Side-chain swaps in a nanobody against a RIO kinase

The target is the serine protein kinase RIO from Thermoprotei, a group of archaea, and the sequence shown may be a single domain of it. The site is a surface of beta strands that presents aromatic, aliphatic, polar and basic side chains. The binder is a nanobody of 118 residues.

Target sequence: MVKLVEKIRMELNKHEIELLDIYRYNSSKGSGRTYDTFRVAYGGNVFLVKFDKVKEAMSLDEIVKRIVEEVGAK

Starting nanobody sequence: EVQLQASGGGLVQPGGSLRLSCAASGITLSDYVVSWYRQAPGKQREVVATIWDDGEADYQDSVEGRFTISRDMAKNTVYLQMNSLKPEDTAVYFCNAINDRSGGLEYWGQGTQVTVSS

A model of the two together, with the target as the first chain:
Amino acid sequence: MVKLVEKIRMELNKHEIELLDIYRYNSSKGSGRTYDTFRVAYGGNVFLVKFDKVKEAMSLDEIVKRIVEEVGAK
Amino acid sequence: EVQLQASGGGLVQPGGSLRLSCAASGITLSDYVVSWYRQAPGKQREVVATIWDDGEADYQDSVEGRFTISRDMAKNTVYLQMNSLKPEDTAVYFCNAINDRSGGLEYWGQGTQVTVSS
């Protein structure tokens, strides 16, 4: 069984995006919601892709599509 | 040339406080996402706090309520106020800056040692 993080990593690799880290924060805003930020590398640059929820609350396609769009990959 | 200088580490007793500073030259820190990372011996580096370019702050669960990240735009400096320190906070602390909007290069400061011991 392949864990979600490894599925995300494999899909991002198809777009030449390297998954560096996933950070799980609690927002200091009034909601106190927990969310994930993905730290990724593409084209020699590092990007932080902030989501408003944890990775387990999103589909694989949703996560990958957002990251691909954010870093400007094809 | 971009430089980030982290300072303010030291030896404190449990329950003590320290303030770390990350002073920048060559960039305007308010245009960057700035984070404090820490790395304890034998452990992977982890983020503890981030101040976003809009001024919003987020914290790792283990430090929320004890640590406060802030910035002083006049001094081009980001701070980490660490209160109620615990032995598990012992680590080398690093500051990091990324310009998220332009697919930015990542800049790292040198580490500053924080040791919490009785």

All structures and binding changes described here are computational predictions, not experimental observations. Residues are numbered sequentially along each chain, without an antibody numbering scheme.

At the start, the nanobody's CDR2 loop and nearby framework lie against target Y23, Y25, N26, Y35 and K50, while CDR3 meets target R39, V46 and L48. Each design makes one swap in the parent sequence, the best so far, and is compared with it. Only improvements are carried forward.

1. Swapping I to F at position 98, in CDR3, leaves predicted binding about unchanged. I98 rests against target V46 and L48, and the larger ring also reaches target F47. Contacts shift elsewhere: binder R45 gains a salt bridge to target D21, for example, while binder V33 loses its packing against target L48. The gains and losses may cancel.

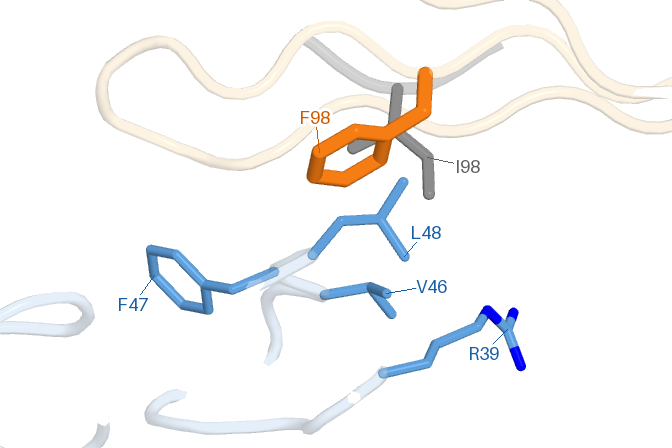
I to F at position 98, with the old side chain in gray, the new one in orange, and target R39, V46, F47 and L48 in blue. These views use one predicted model apiece and draw its polar contacts as dashes; a bond that most other predictions lack is treated as absent in the text.

2. With D to Q at position 58, in CDR2, the design is predicted to bind worse. D58 lies against target Y25 and Y35, hydrogen-bonds to the latter and forms a salt bridge with target K50. The new complex cannot be modelled reliably, but a longer side chain that lacks the charge is a plausible cause.

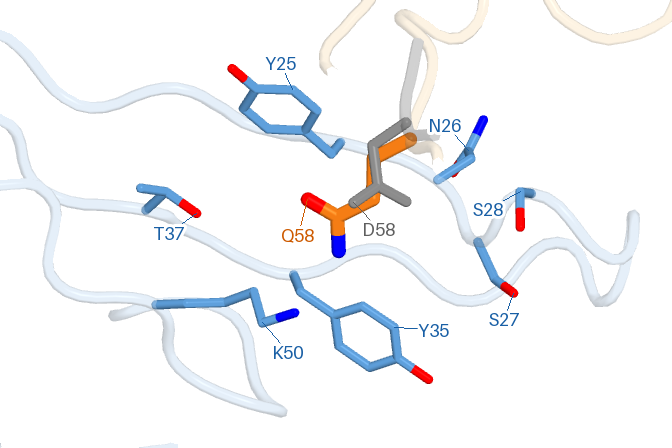
D to Q at position 58, shown with target Y25, Y35 and K50.

3. Changing L to K at position 105, in CDR3, is predicted to be tolerated, without gain. L105 only grazes target G44 and N45, and the lysine finds no lasting partner. This side chain probably contributes little to the interface.

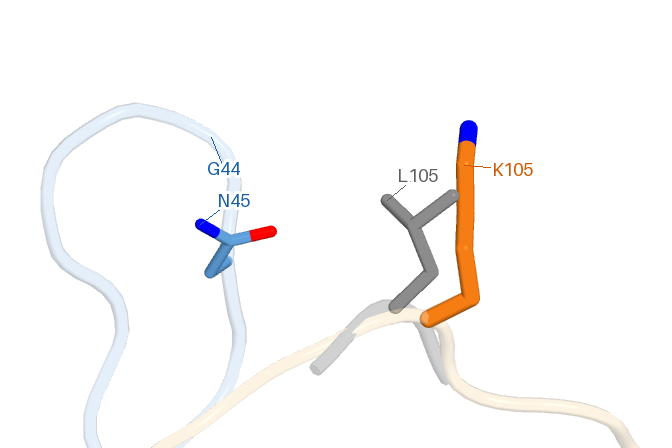
L to K at position 105, shown with target G44 and N45.

4. The design with E to Y at position 106, in CDR3, underperforms in silico. E106 forms a salt bridge with target R39 and leans on target V46. No dependable binding geometry emerges for the tyrosine design, so the explanation is an inference: a neutral ring cannot replace the charge pair.

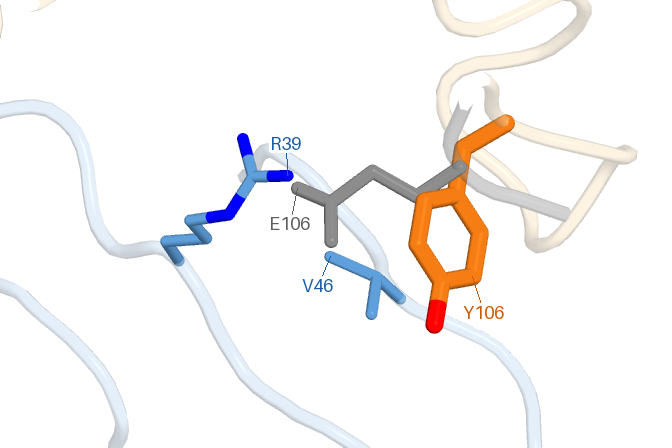
E to Y at position 106, shown with target R39 and V46.

5. Swapping D to S at position 100, in CDR3, improves predicted binding. D100 hydrogen-bonds to the backbone of target L48 but sits near the like charge of target E70. Serine makes no persistent contact, which suggests that relieving the repulsion is worth more than the lost bond. S100 enters the parent sequence.

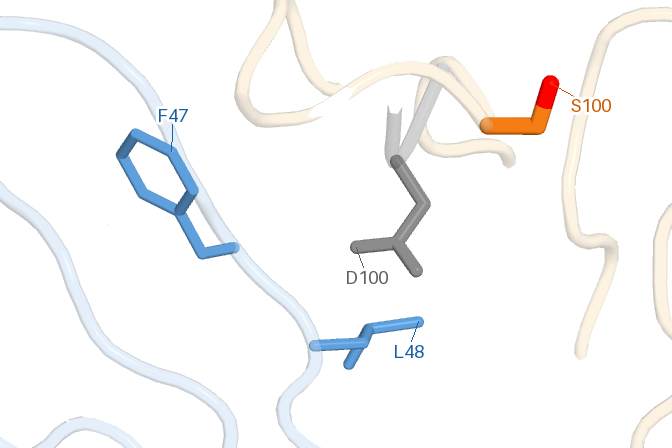
D to S at position 100, shown with target F47 and L48.

6. With D to G at position 58, the design is predicted to bind far better. Glycine gives up the aspartate's salt bridge and hydrogen bond and only brushes the target. Its neighbours gain, however: binder W52 now packs against target Y25 and hydrogen-bonds to target Y35, and binder E56 hydrogen-bonds to target S27. Removing the side chain may give CDR2 the room or flexibility to settle onto the strands. G58 is carried forward.

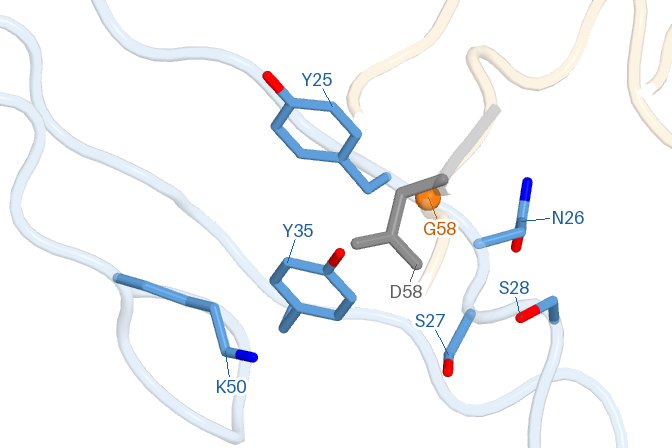
D to G at position 58, shown with target Y25, S27, Y35 and K50.

7. Changing I to E at position 98 reduces predicted binding. Isoleucine packs against target L48, whereas glutamate makes only glancing contact there. Binder V33 also loses its hold on that leucine, and binder Y37 loses its hydrogen bond to target Y23. Since phenylalanine is tolerated at position 98, this patch appears to favor a nonpolar partner.

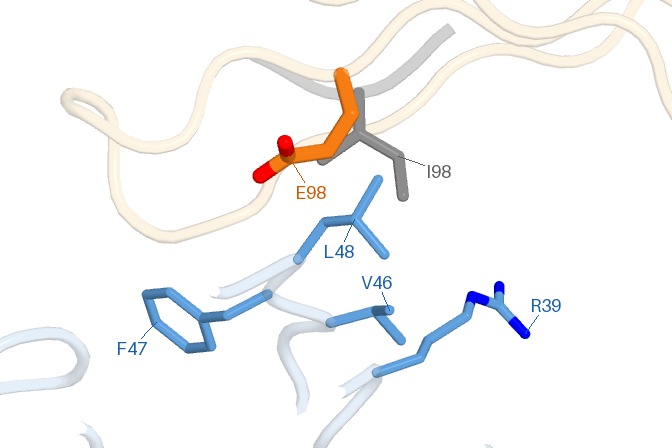
I to E at position 98, shown with target R39, V46, F47 and L48.

8. For Y to W at position 59, in CDR2, the predicted effect is about neutral. Both residues make a backbone hydrogen bond with target N26. Tryptophan adds further bonding to that residue and packs along target N26 to S28, while binder E64 loses its packing on target N26. The added contacts bring no clear benefit, so Y59 stays.

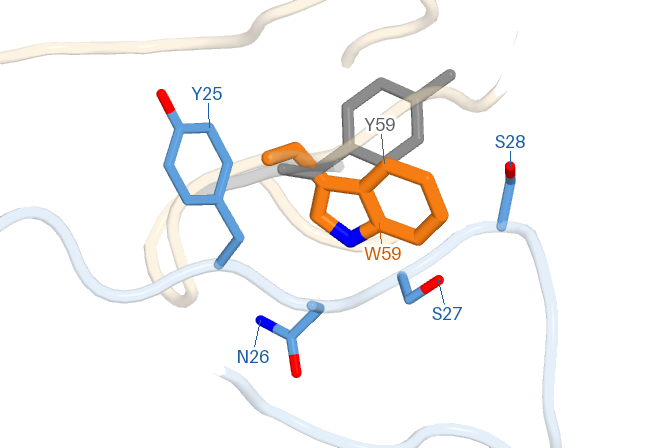
Y to W at position 59, shown with target Y25, N26, S27 and S28.

9. Swapping W to Y at position 52, in CDR2, is predicted to be severely damaging. W52 spans target Y25, Y35, T37, L48 and K50. Tyrosine keeps the packing against target Y35 and K50 only, and its hydrogen bond goes to target T37 instead of Y35. The smaller ring apparently cannot cover the surface that the indole does.

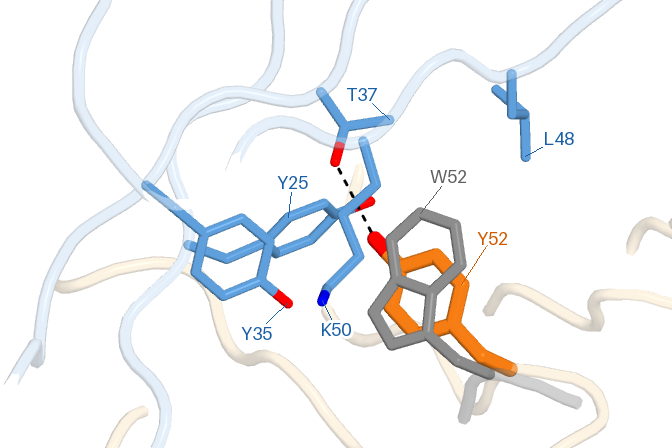
W to Y at position 52, shown with target Y25, Y35, T37, L48 and K50.

10. The design with T to E at position 50, in CDR2, outperforms the parent sequence in silico. T50 touches and hydrogen-bonds to target Y25. Glutamate keeps the packing, extends it to target Y35, and hydrogen-bonds to target Y35 and T37, while binder W52 gives up some contacts in the same area. The longer side chain probably helps by bringing a good acceptor within reach of these hydroxyl groups. E50 is kept.

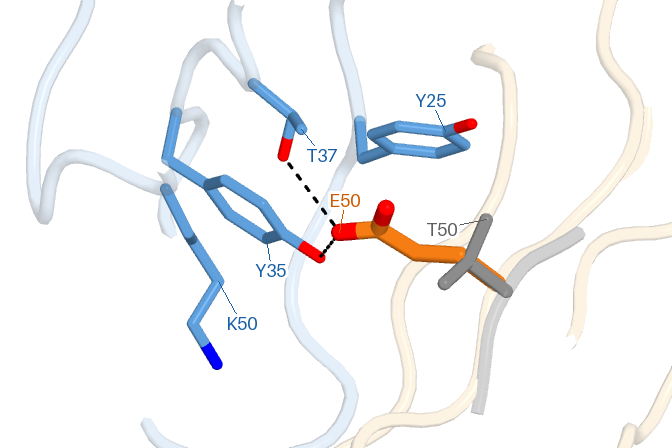
T to E at position 50, shown with target Y25, Y35, T37 and K50.

11. Changing G to P at position 104, in CDR3, leaves predicted binding essentially unchanged. G104 makes a backbone hydrogen bond with target V46. Proline, which has no amide hydrogen, loses that bond but rests against target N45, perhaps in compensation.

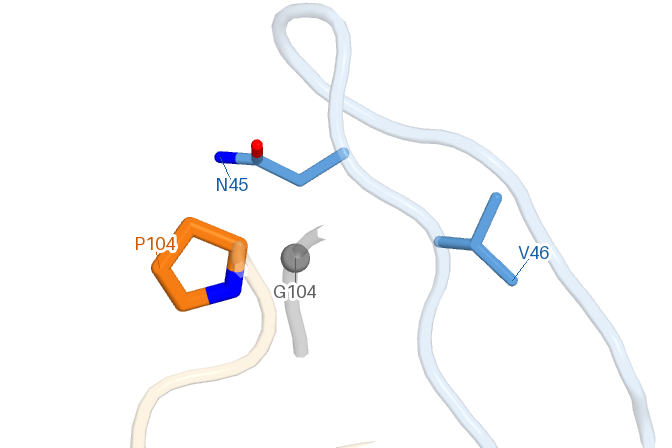
G to P at position 104, shown with target N45 and V46.

12. With Y to D at position 59, the design is predicted to bind about as well as the parent sequence. The backbone bond to target N26 survives amid scattered gains and losses elsewhere. Tyrosine, tryptophan and aspartate all serve, suggesting that this position works mainly through its backbone.

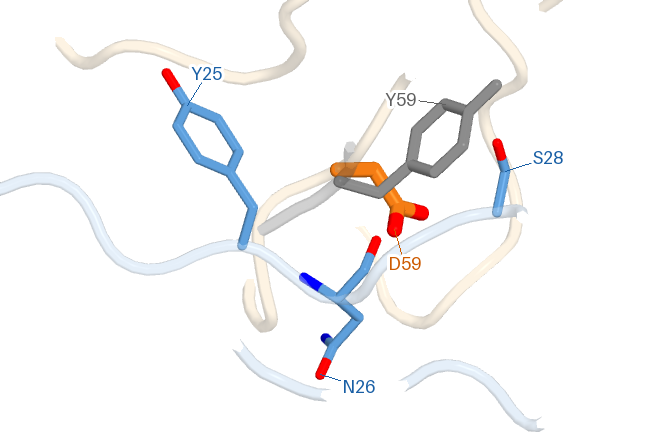
Y to D at position 59, shown with target Y25, N26 and S28.

13. For G to T at position 58, the predicted effect is strongly negative. Glycine sits lightly against target Y25, N26, S27 and Y35, and the threonine design yields no trustworthy placement on the target. A branched side chain may crowd this spot or restrict the backbone.

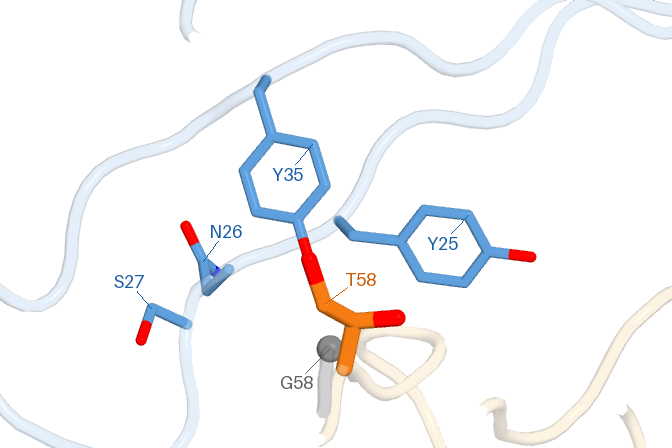
G to T at position 58, shown with target Y25, N26, S27 and Y35.

14. Swapping S to Q at position 102, in CDR3, makes little difference to predicted binding. Serine skims target F47, and glutamine skims target N45 as well. Neither engages firmly, as expected at the rim of an interface.

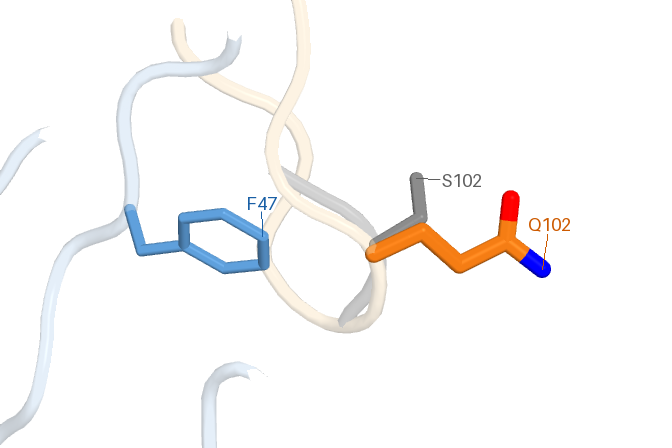
S to Q at position 102, shown with target F47.

15. Changing G to V at position 103, in CDR3, is predicted to be tolerated but not advantageous. Glycine hardly meets the target, whereas valine packs against target N45 and F47. In exchange, target V46 loses its backbone bond to binder G104 and its packing with binder I98 and E106.

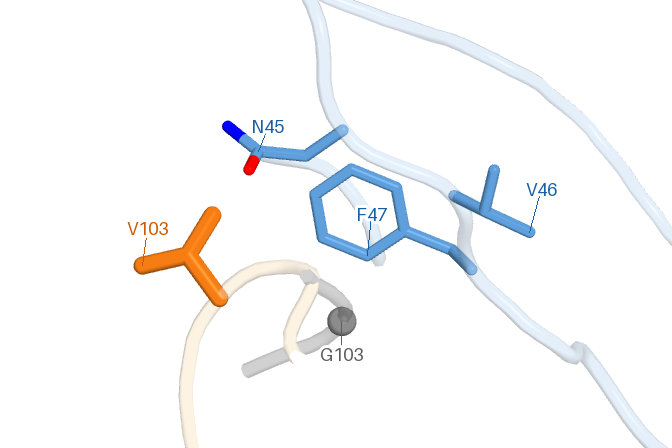
G to V at position 103, shown with target N45, V46 and F47.

16. With G to A at position 103, predicted binding is again about unchanged. Alanine gains and loses the same contacts as valine. Even a methyl group seems enough to shift the loop's contacts away from target V46, for no net return.

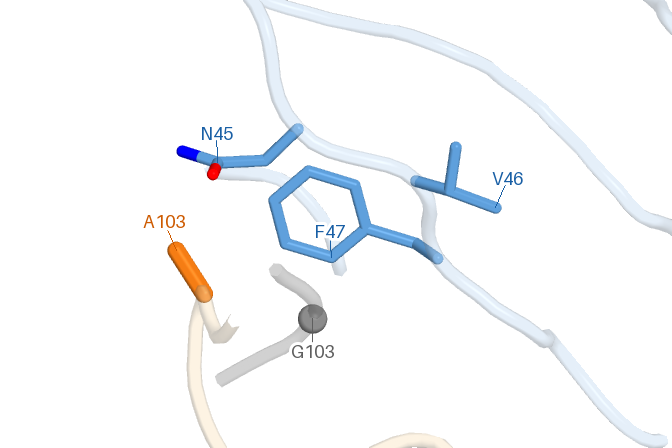
G to A at position 103, shown with target N45, V46 and F47.

17. The design with V to S at position 33, in CDR1, is predicted to bind far worse. Valine packs against target L48, which the small, polar serine scarcely reaches. Binder E50 also loses its packing on target Y35 and its hydrogen bond to target T37. V33 may therefore both cover the leucine and support the arrangement of CDR2.

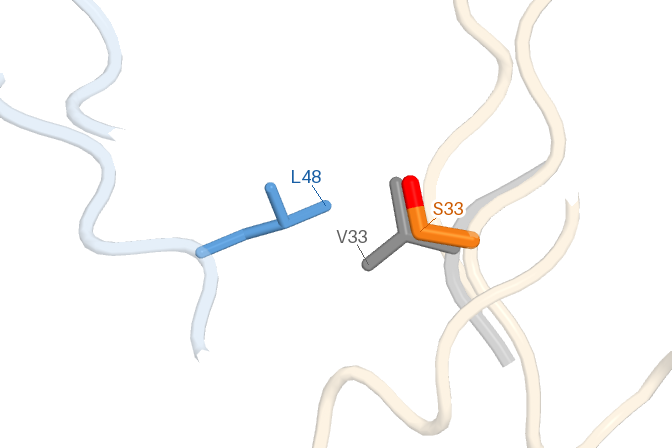
V to S at position 33, shown with target L48.

18. Swapping G to L at position 58 greatly reduces predicted binding. The model is too uncertain to show what replaces glycine's light contact around target Y25 and Y35. Nonpolar leucine fares poorly, as polar threonine does, which points to space or backbone freedom more than polarity.

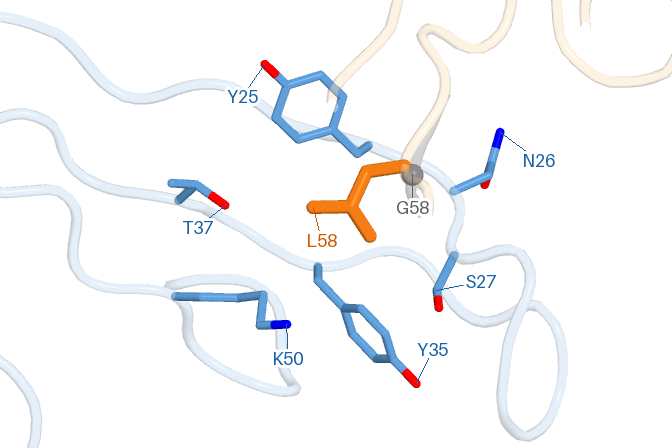
G to L at position 58, shown with target Y25, N26, S27 and Y35.

The best design overall is design 10, which combines D to S at position 100, D to G at position 58 and T to E at position 50. It is predicted to bind far better than the starting nanobody, and its interface is modelled with confidence.

Final nanobody sequence: EVQLQASGGGLVQPGGSLRLSCAASGITLSDYVVSWYRQAPGKQREVVAEIWDDGEAGYQDSVEGRFTISRDMAKNTVYLQMNSLKPEDTAVYFCNAINSRSGGLEYWGQGTQVTVSS

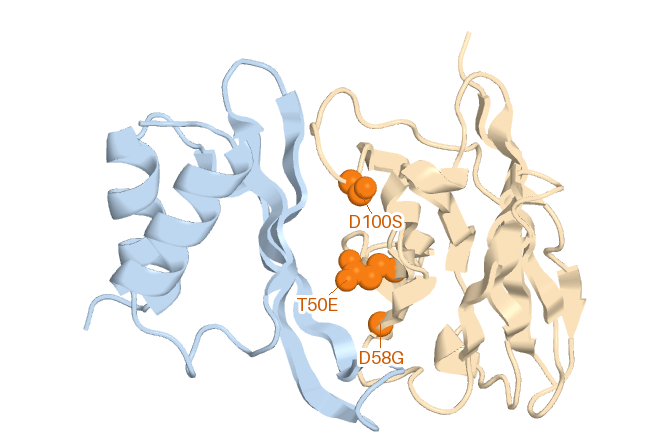
The whole final complex, with the target in pale blue, the binder in pale orange and the side chains that differ from the start as orange spheres.

Against this target, the predictions favor a binder that covers target L48 with nonpolar side chains: valine at position 33, tryptophan at 52, and isoleucine or phenylalanine at 98. They favor acidic residues where a partner is available, with E50 reaching target Y35 and T37, and E106 pairing with target R39. Near target E70, neutral serine is preferred to aspartate at position 100. Position 58 does best as glycine, between the backbone bonds that binder A57 and Y59 make to target S28 and N26. Framework Y37 and V47 cover target Y23, although no swap tests them.

The changes to avoid, by these predictions, are a side chain at position 58, a smaller ring at 52, a polar residue at 33 or 98, and loss of the acid at 106. Positions 59 and 102 to 105 accept the swaps tried, but added contacts there bring no predicted gain.